# Tuning a nanobody against a putative acyl-CoA thioester hydrolase

The target was a putative acyl-CoA thioester hydrolase from the Terrabacteria group. Its binding site was a valine-rich stretch of beta strands, bordered by loops carrying arginines and small polar residues.

Target sequence: MKETRTVHLVRPGDCNHYGSLFGGTAMAWMDEAAFVAATRHARAKVVTVHADAMDFRHPVPQGSIVELVASVKAVGRSSMRLEVEMWVEPLEREERTLACRAGFVMVAVGADGRPVPNQ

Starting nanobody: QVQLQESGGGLVQPGGSLRLSCAASGFIIEDWIMNWVRQAPEKGLEWVSAIIGEGGETYYKDSVKGRFTVSRDNAKNTLYLQMNSLKPEDAAQYYCAKYFLFRTQTAKYRGQGTQVTVSS

Here is the predicted structure of the unmutated complex.
């Protein structure tokens, strides 16, 4: 199965005043990666139906490189279960840590929002 | 015209059960993603459960999984939420919705809601 990867540099505007990535921004990046992976699988409009609770294992510092790795793990008629991993890498070193792993359920929909087959 | 009417709420003790109903008109619920959402006082809308399309796949918020069951009766065009082992944190106004946007926590095409109160 092909992975989808998105990459962000953690900028000051993404962070709270302690210099850590906002939780809401991190969640949005995870959803975006899931959206892209599901879209590439279904080649249709997709919507998020469910996301697991996201527990971040550590704060994500300003200046980190963040890579979201998304893959389709299971496929229903119109639904797709995805897993998204957030990997955090400092600029100075080739060391990566897993900050979060969460499941998503995405559903392929038509222009009117009705579920359609995803393949 | 799309209309949704929720019912079945009430007052129950912790550990109790309720069954919510959502009668739909103006569209066929089997063709759509149908959602249950809830709103506690001074809080935003919270997604609870969904049932999808012809296959009837179901999904639940983690905190209600195993306690709540979403279902539907397509002949009556009616959506249900069976709520067991109710906790004080489940107290809220419950709505069925034709569409829920996770990123904005907003529901589209919902009814007036039905109140669930959990107290000893």

Residues are numbered sequentially along each chain, not by an antibody scheme. All structures and outcomes here were predicted by a model, and none was measured experimentally.

In the starting complex, the nanobody's Ile33, Ile52 and Tyr59 covered a nonpolar patch formed by target Val49, Val105, Val107 and Pro115. Its Trp47 and Phe102 met the strand around target His50, while its Trp32 and Glu57 reached toward the loops. Each mutant was built from the running best and compared with it.

## 1. Tyr99Asp

Tyr99Asp, in CDR3, was predicted to strengthen binding and became the running best. Neither the tyrosine nor the aspartate touched the target consistently, so the contacts did not explain the gain.

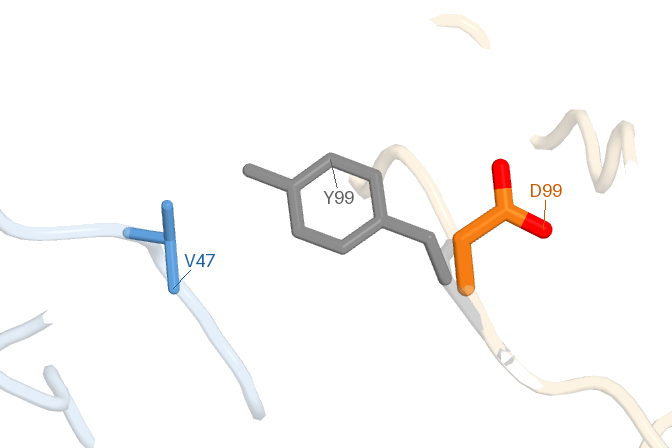
Tyr99Asp with target Val47, showing the old side chain in gray, the new one in orange and the target in blue. In every panel, a dashed line is a polar contact in that particular model; the text counts only contacts that most of the models share.

## 2. Tyr59Gly/Phe100Trp

With Tyr59Gly/Phe100Trp, computed binding went up, and both mutations were carried forward. In CDR2, glycine gave up the tyrosine's hydrogen bond to target Ser79 and its packing against Val105. In CDR3, where Phe100 had made no lasting contact, tryptophan hydrogen-bonded to the backbone of target Val49. Its ring NH is a donor that phenylalanine lacks.

Binder Trp47 also reached target Val49, and binder Glu57 gained contacts with target Gly76 and Arg77. The tryptophan's bond plausibly helped, but neither mutation was tried alone.

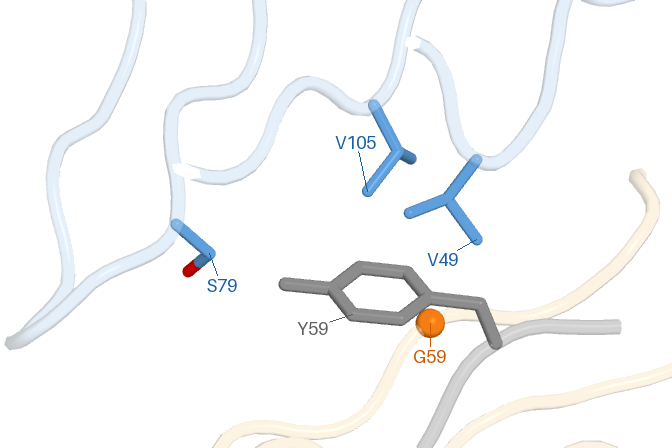
Tyr59Gly with target Val49, Ser79 and Val105.

## 3. Trp32Tyr

Trp32Tyr was predicted to weaken binding and was dropped. The CDR1 tryptophan had lain across target Asp112, Gly113 and Arg114. Tyrosine held only Arg114, though it added a hydrogen bond there. Broad coverage of this loop seemed to matter more than the extra polar contact.

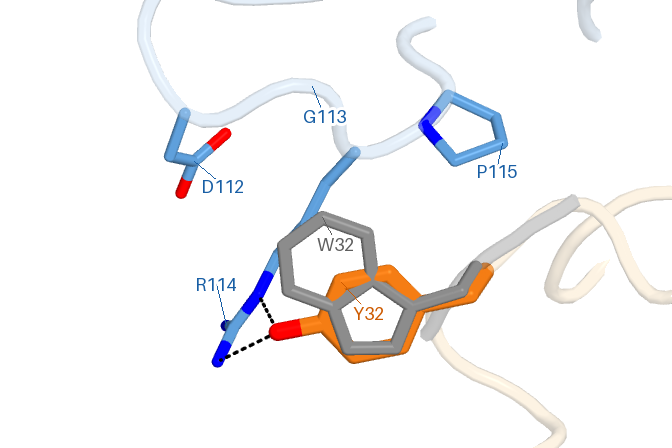
Trp32Tyr beside the target loop from Asp112 to Pro115.

## 4. Trp32Tyr/Gly55Asp

This pair was predicted to be strongly deleterious. Tyr32 again kept only target Arg114, which now formed a salt bridge with binder Asp31. In CDR2, Asp55 pressed against target Arg77, which glycine had only grazed, and binder Glu54 lost its salt bridge to that arginine. The drop exceeded that of Trp32Tyr alone, suggesting that the new aspartate disturbed a useful charge pair.

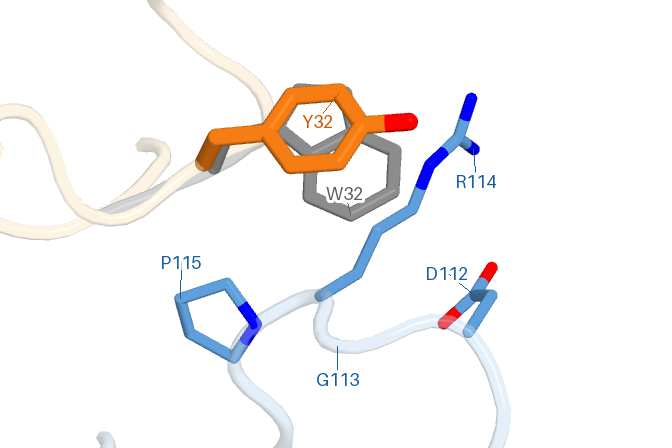
Trp32Tyr with target Asp112, Gly113, Arg114 and Pro115.

## 5. Glu57Phe/Phe102Glu

Computed binding fell sharply with Glu57Phe/Phe102Glu, and the nanobody could no longer be placed reliably. Glu57 had hydrogen-bonded along the target backbone from Arg77 to Ser79, which a phenyl ring cannot do. Phe102 had covered target Thr48 through Ala51, where a charge would probably be costly to bury. Either mismatch could have been responsible.

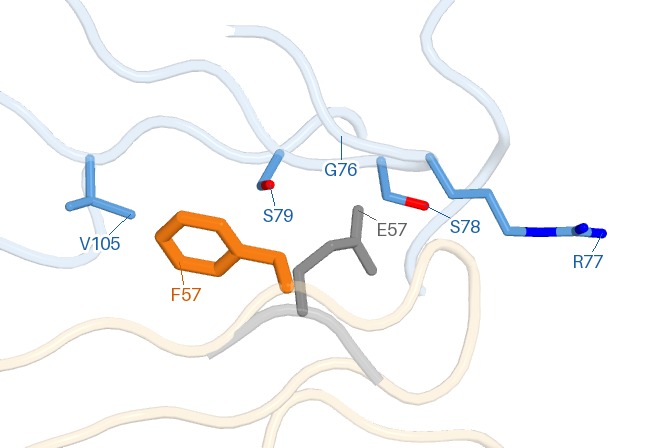
Glu57Phe laid onto the earlier pose, with target Gly76 to Ser79 and Val105.

## 6. Ile33Trp

The Ile33Trp mutant was predicted to bind much more weakly, and its position on the target was uncertain. The CDR1 isoleucine had nestled among target Val49, Val107 and Pro115. Tryptophan is also hydrophobic, but was probably too large for that space.

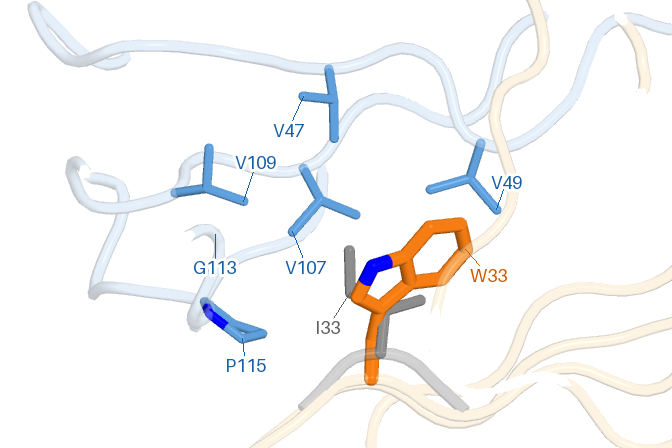
Ile33Trp overlaid on the earlier pose, with target residues including Val49, Val107 and Pro115.

## 7. Ile52Phe/Gly53Tyr

Ile52Phe/Gly53Tyr was predicted to weaken binding greatly and gave no dependable complex. In CDR2, Ile52 had rested against target Val107 and Pro115, with Gly53 just brushing the proline. Adjacent aromatic rings may have overfilled this close approach, though their effects could not be separated.

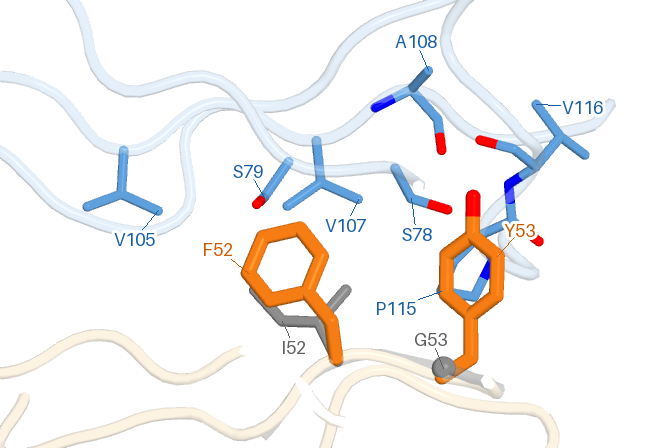
Ile52Phe/Gly53Tyr placed on the earlier pose, with target residues including Ser79, Val107 and Pro115.

## 8. Trp32Tyr/Gly53Asp

Computed binding went down steeply with Trp32Tyr/Gly53Asp. Tyr32 only skimmed the loop that tryptophan had covered, while Asp53 pressed against target Pro115. Binder Asp31 gained a salt bridge to target Arg114, but binder Glu57 lost its bond to the backbone of target Ser79. Setting a carboxylate against a nonpolar proline ring likely added to the cost of Trp32Tyr.

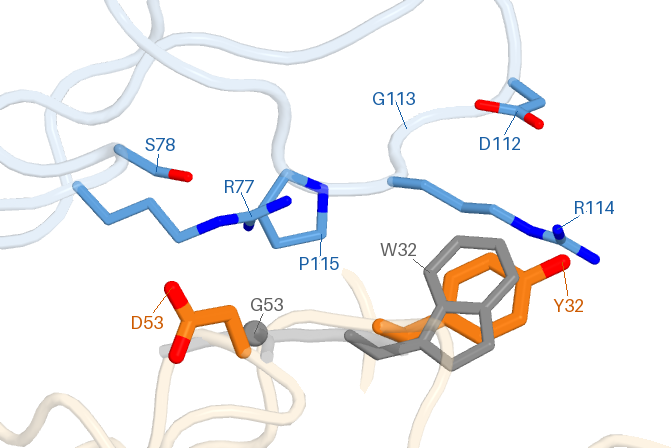
Trp32Tyr/Gly53Asp with target Arg77, Ser78 and Asp112 to Pro115.

## 9. Gly55Thr

Gly55Thr was predicted to be highly deleterious, leaving no trustworthy binding geometry. The glycine had made only glancing contact with target Arg77, so lost packing explained little. CDR2 may have needed a backbone shape here that glycine adopts more easily than threonine or aspartate.

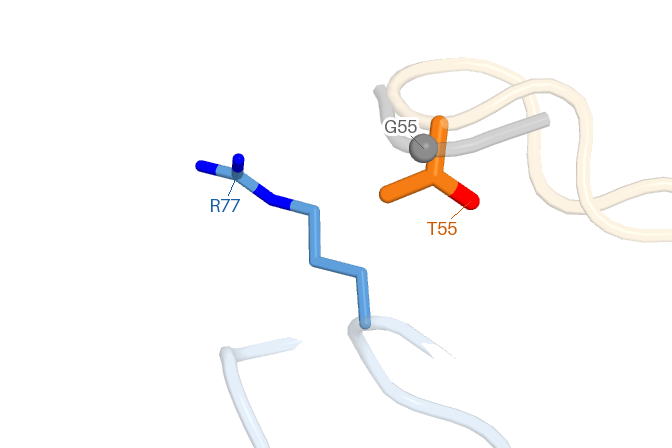
Gly55Thr superimposed on the earlier pose, beside target Arg77.

## 10. Ile52Leu

Ile52Leu was predicted to weaken binding severely, and no reliable complex emerged. Leucine matches isoleucine in size but branches one carbon farther from the backbone. The fit against target Val107 and Pro115, or the shape of CDR2 itself, apparently depended on that detail.

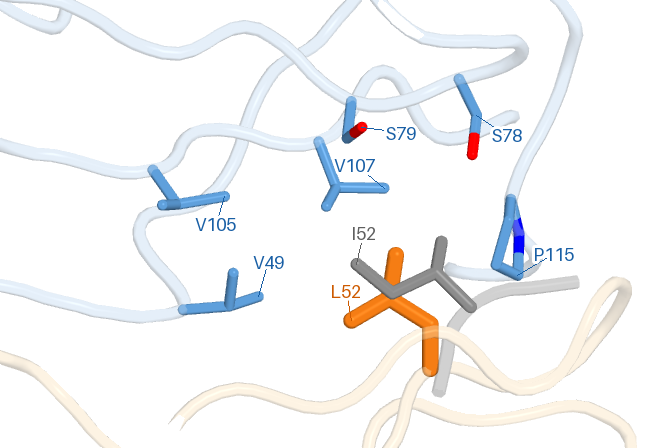
Ile52Leu among target residues including Val49, Val105, Val107 and Pro115.

## 11. Asp31Ile/Glu57Ser

The Asp31Ile/Glu57Ser mutant was predicted to bind far more weakly and could not be positioned with confidence. Binder Asp31 had only brushed target Arg114 and Pro115, whereas Glu57 had hydrogen-bonded to target Arg77, Ser78 and Ser79. Serine was probably too short to replace it, although the new CDR1 isoleucine may also have hurt.

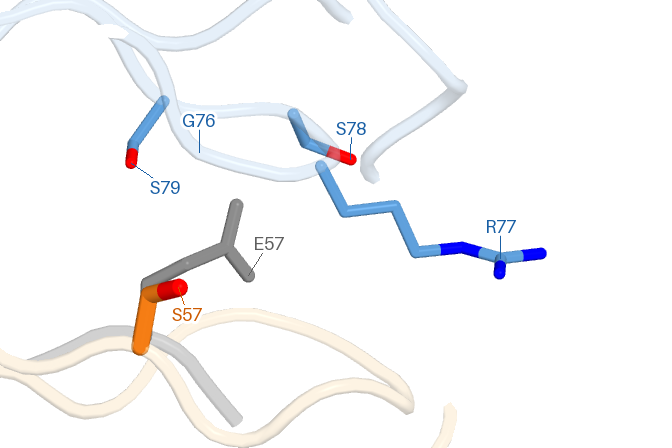
Glu57Ser laid onto the earlier pose, with target Gly76 to Ser79.

## 12. Ile52Leu/Arg103Lys

Computed binding dropped heavily with Ile52Leu/Arg103Lys. Leu52 kept target Val107 but lost Pro115, and binder Ile33 slipped off target Val49. In CDR3, Arg103 had formed a salt bridge with the target's Asp31, which the shorter lysine scarcely reached. The binder's own Asp31 gained a salt bridge to target Arg114. Because Ile52Leu alone had been so costly, the lysine's share remained unclear.

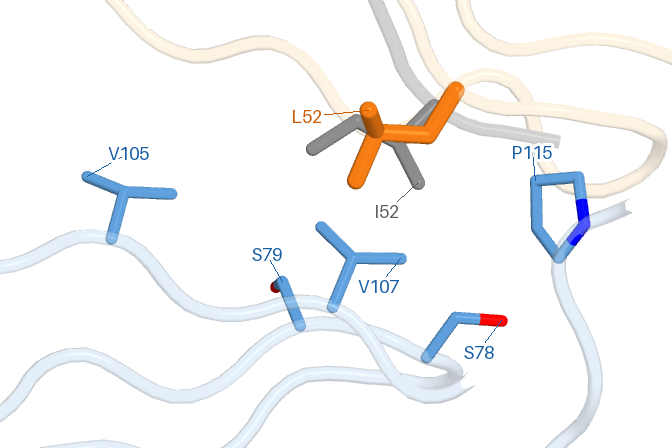
Ile52Leu with target Ser78, Ser79, Val105, Val107 and Pro115.

## 13. Asp31Ser/Gly59Tyr

Asp31Ser/Gly59Tyr was predicted to be beneficial and became the running best, with Asp99 and Trp100 retained. Where glycine had offered no stable contact, the restored tyrosine hydrogen-bonded to target Ser79 and lay against both it and Val105. Binder Glu57 gave up its own bonds to that serine, and binder Lys65 no longer sat near the like charge of target Arg81.

Ser31, like the aspartate before it, hardly touched target Arg114 and Pro115. The contacts thus pointed toward the tyrosine, but no mutant isolated its effect.

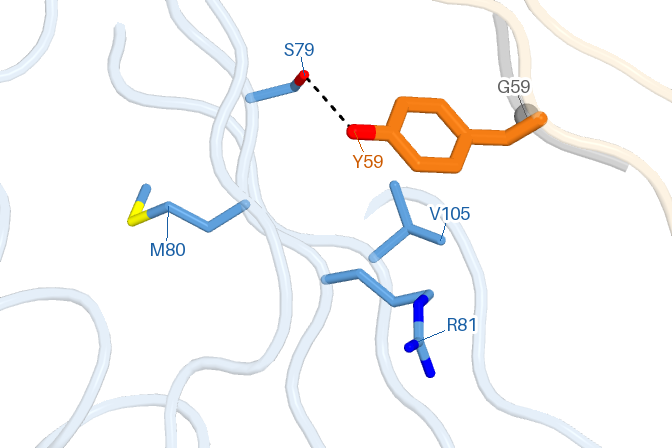
Gly59Tyr with target Ser79, Met80, Arg81 and Val105.

## 14. Glu54Met/Asp99Pro

Glu54Met/Asp99Pro was predicted to weaken binding by a wide margin. Methionine touched target Arg77, Pro115, Val116 and Pro117, but could not keep the glutamate's salt bridge to Arg77. Binder Glu57 shifted from target Gly76 and the Arg77 backbone toward Ser79, and binder Ile52 replaced Trp47 against target Val49.

Position 99 still made no steady contact. The lost charge pair, a proline-induced change in CDR3, or both may have outweighed the added packing.

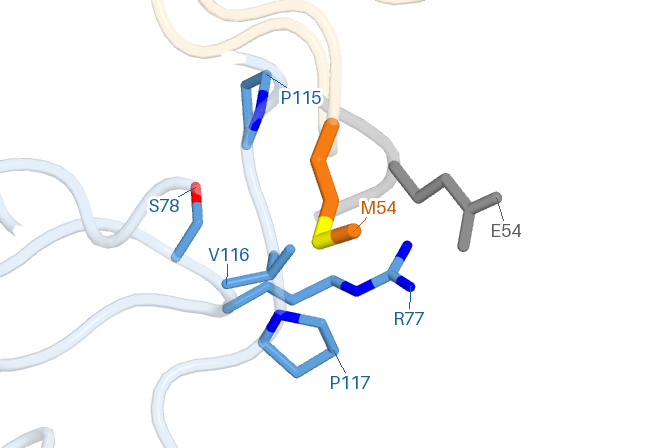
Glu54Met with target Arg77, Ser78 and Pro115 to Pro117.

## 15. Ser31Ile/Ala50Leu

This combination was predicted to be strongly deleterious. Both mutations turned faint contacts into closer ones, Ile31 with target Arg114 and Leu50 with target Val49. However, binder Ile33 and Trp47 lost that valine, and binder Ile52 lost target Val107. The larger CDR2 side chain may have wedged its neighbours away, although Ile31 could not be ruled out.

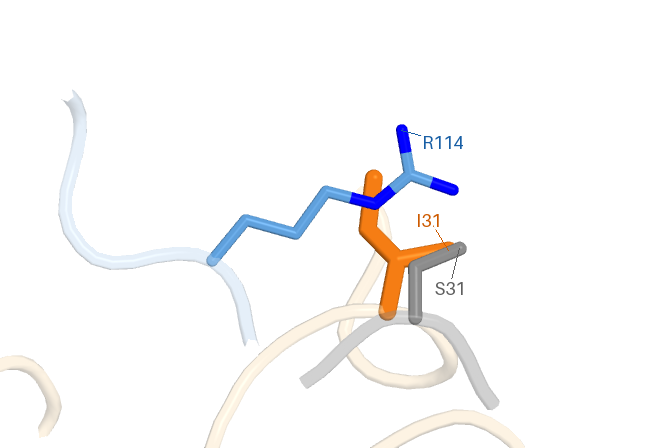
Ser31Ile beside target Arg114.

## 16. Ser31Asp/Trp32Tyr

Computed binding went down with Ser31Asp/Trp32Tyr. Binder Asp31 made closer contact with target Arg114, while Tyr32 kept target Gly113 and Arg114 and hydrogen-bonded to the latter. Farther away, binder Trp47 lost target Val49, and binder Glu57 traded target Gly76 and the Arg77 backbone for Ser79. As in the third mutant, tyrosine's hydrogen bond did not appear to compensate for its smaller ring.

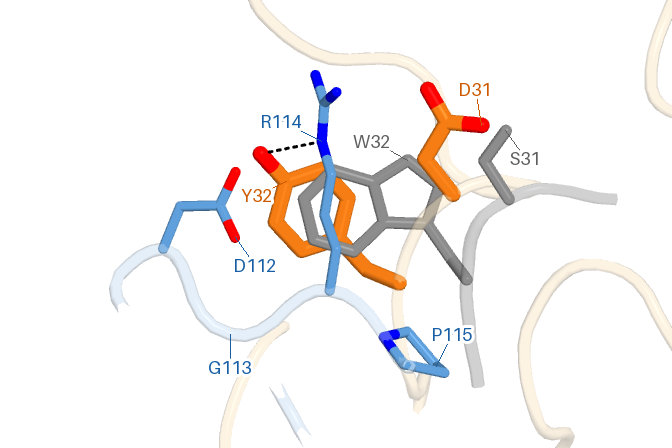
Ser31Asp/Trp32Tyr with target Asp112 to Pro115.

## 17. Glu57Arg

The Glu57Arg mutant was predicted to bind much more weakly, with no credible placement on the target. Glutamate had sat against target Gly76 and Arg77, hydrogen-bonding to the latter's backbone. Arginine removed the acceptor and brought a positive charge toward an already positive loop, a likely source of repulsion.

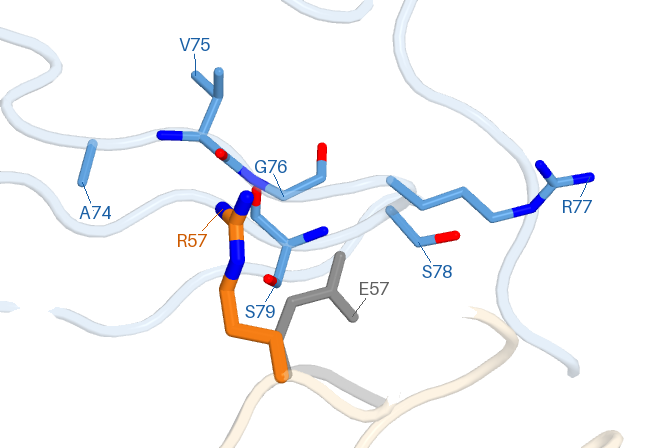
Glu57Arg overlaid on the earlier pose, with target Ala74 to Ser79.

## The best design and what this target wants

Mutant 13 was the best overall. It differed from the start by Asp31Ser/Tyr99Asp/Phe100Trp and was predicted to bind far more tightly, with a confidently modelled interface.

Final sequence: QVQLQESGGGLVQPGGSLRLSCAASGFIIESWIMNWVRQAPEKGLEWVSAIIGEGGETYYKDSVKGRFTVSRDNAKNTLYLQMNSLKPEDAAQYYCAKDWLFRTQTAKYRGQGTQVTVSS

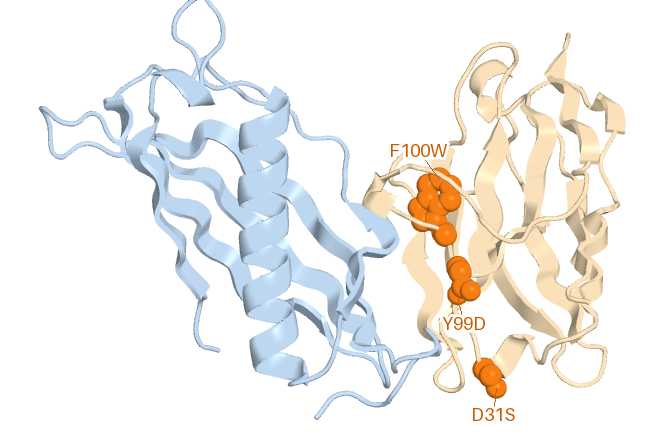
The final complex, with the target in pale blue, the nanobody in pale orange and the side chains that differ from the start as orange spheres.

The predictions favored a closely fitted hydrophobic centre, with binder Ile33 and Ile52 against target Val107 and Pro115, and binder Trp47 and Phe102 over target Val49 and His50. Aromatic residues completed the interface: Trp32 spread over the target's Arg114 loop, Tyr59 bonded to target Ser79, and Trp100 bonded to the backbone of target Val49.

Beside target Arg77, they favored acidic side chains, with binder Glu54 forming a salt bridge and Glu57 engaging the backbone. They also preferred aspartate to tyrosine at binder position 99, for no visible reason, while the contribution of Ser31 remained unresolved.

The changes to avoid, by these predictions, were enlarging or reshaping the central isoleucines, replacing Trp32 with tyrosine, and removing either glutamate. Every mutant that added bulk at binder Ala50, Gly53 or Gly55 also fared poorly, though only Gly55 was changed alone. New contacts often came at the expense of existing ones, so the whole interface needed checking after each mutation.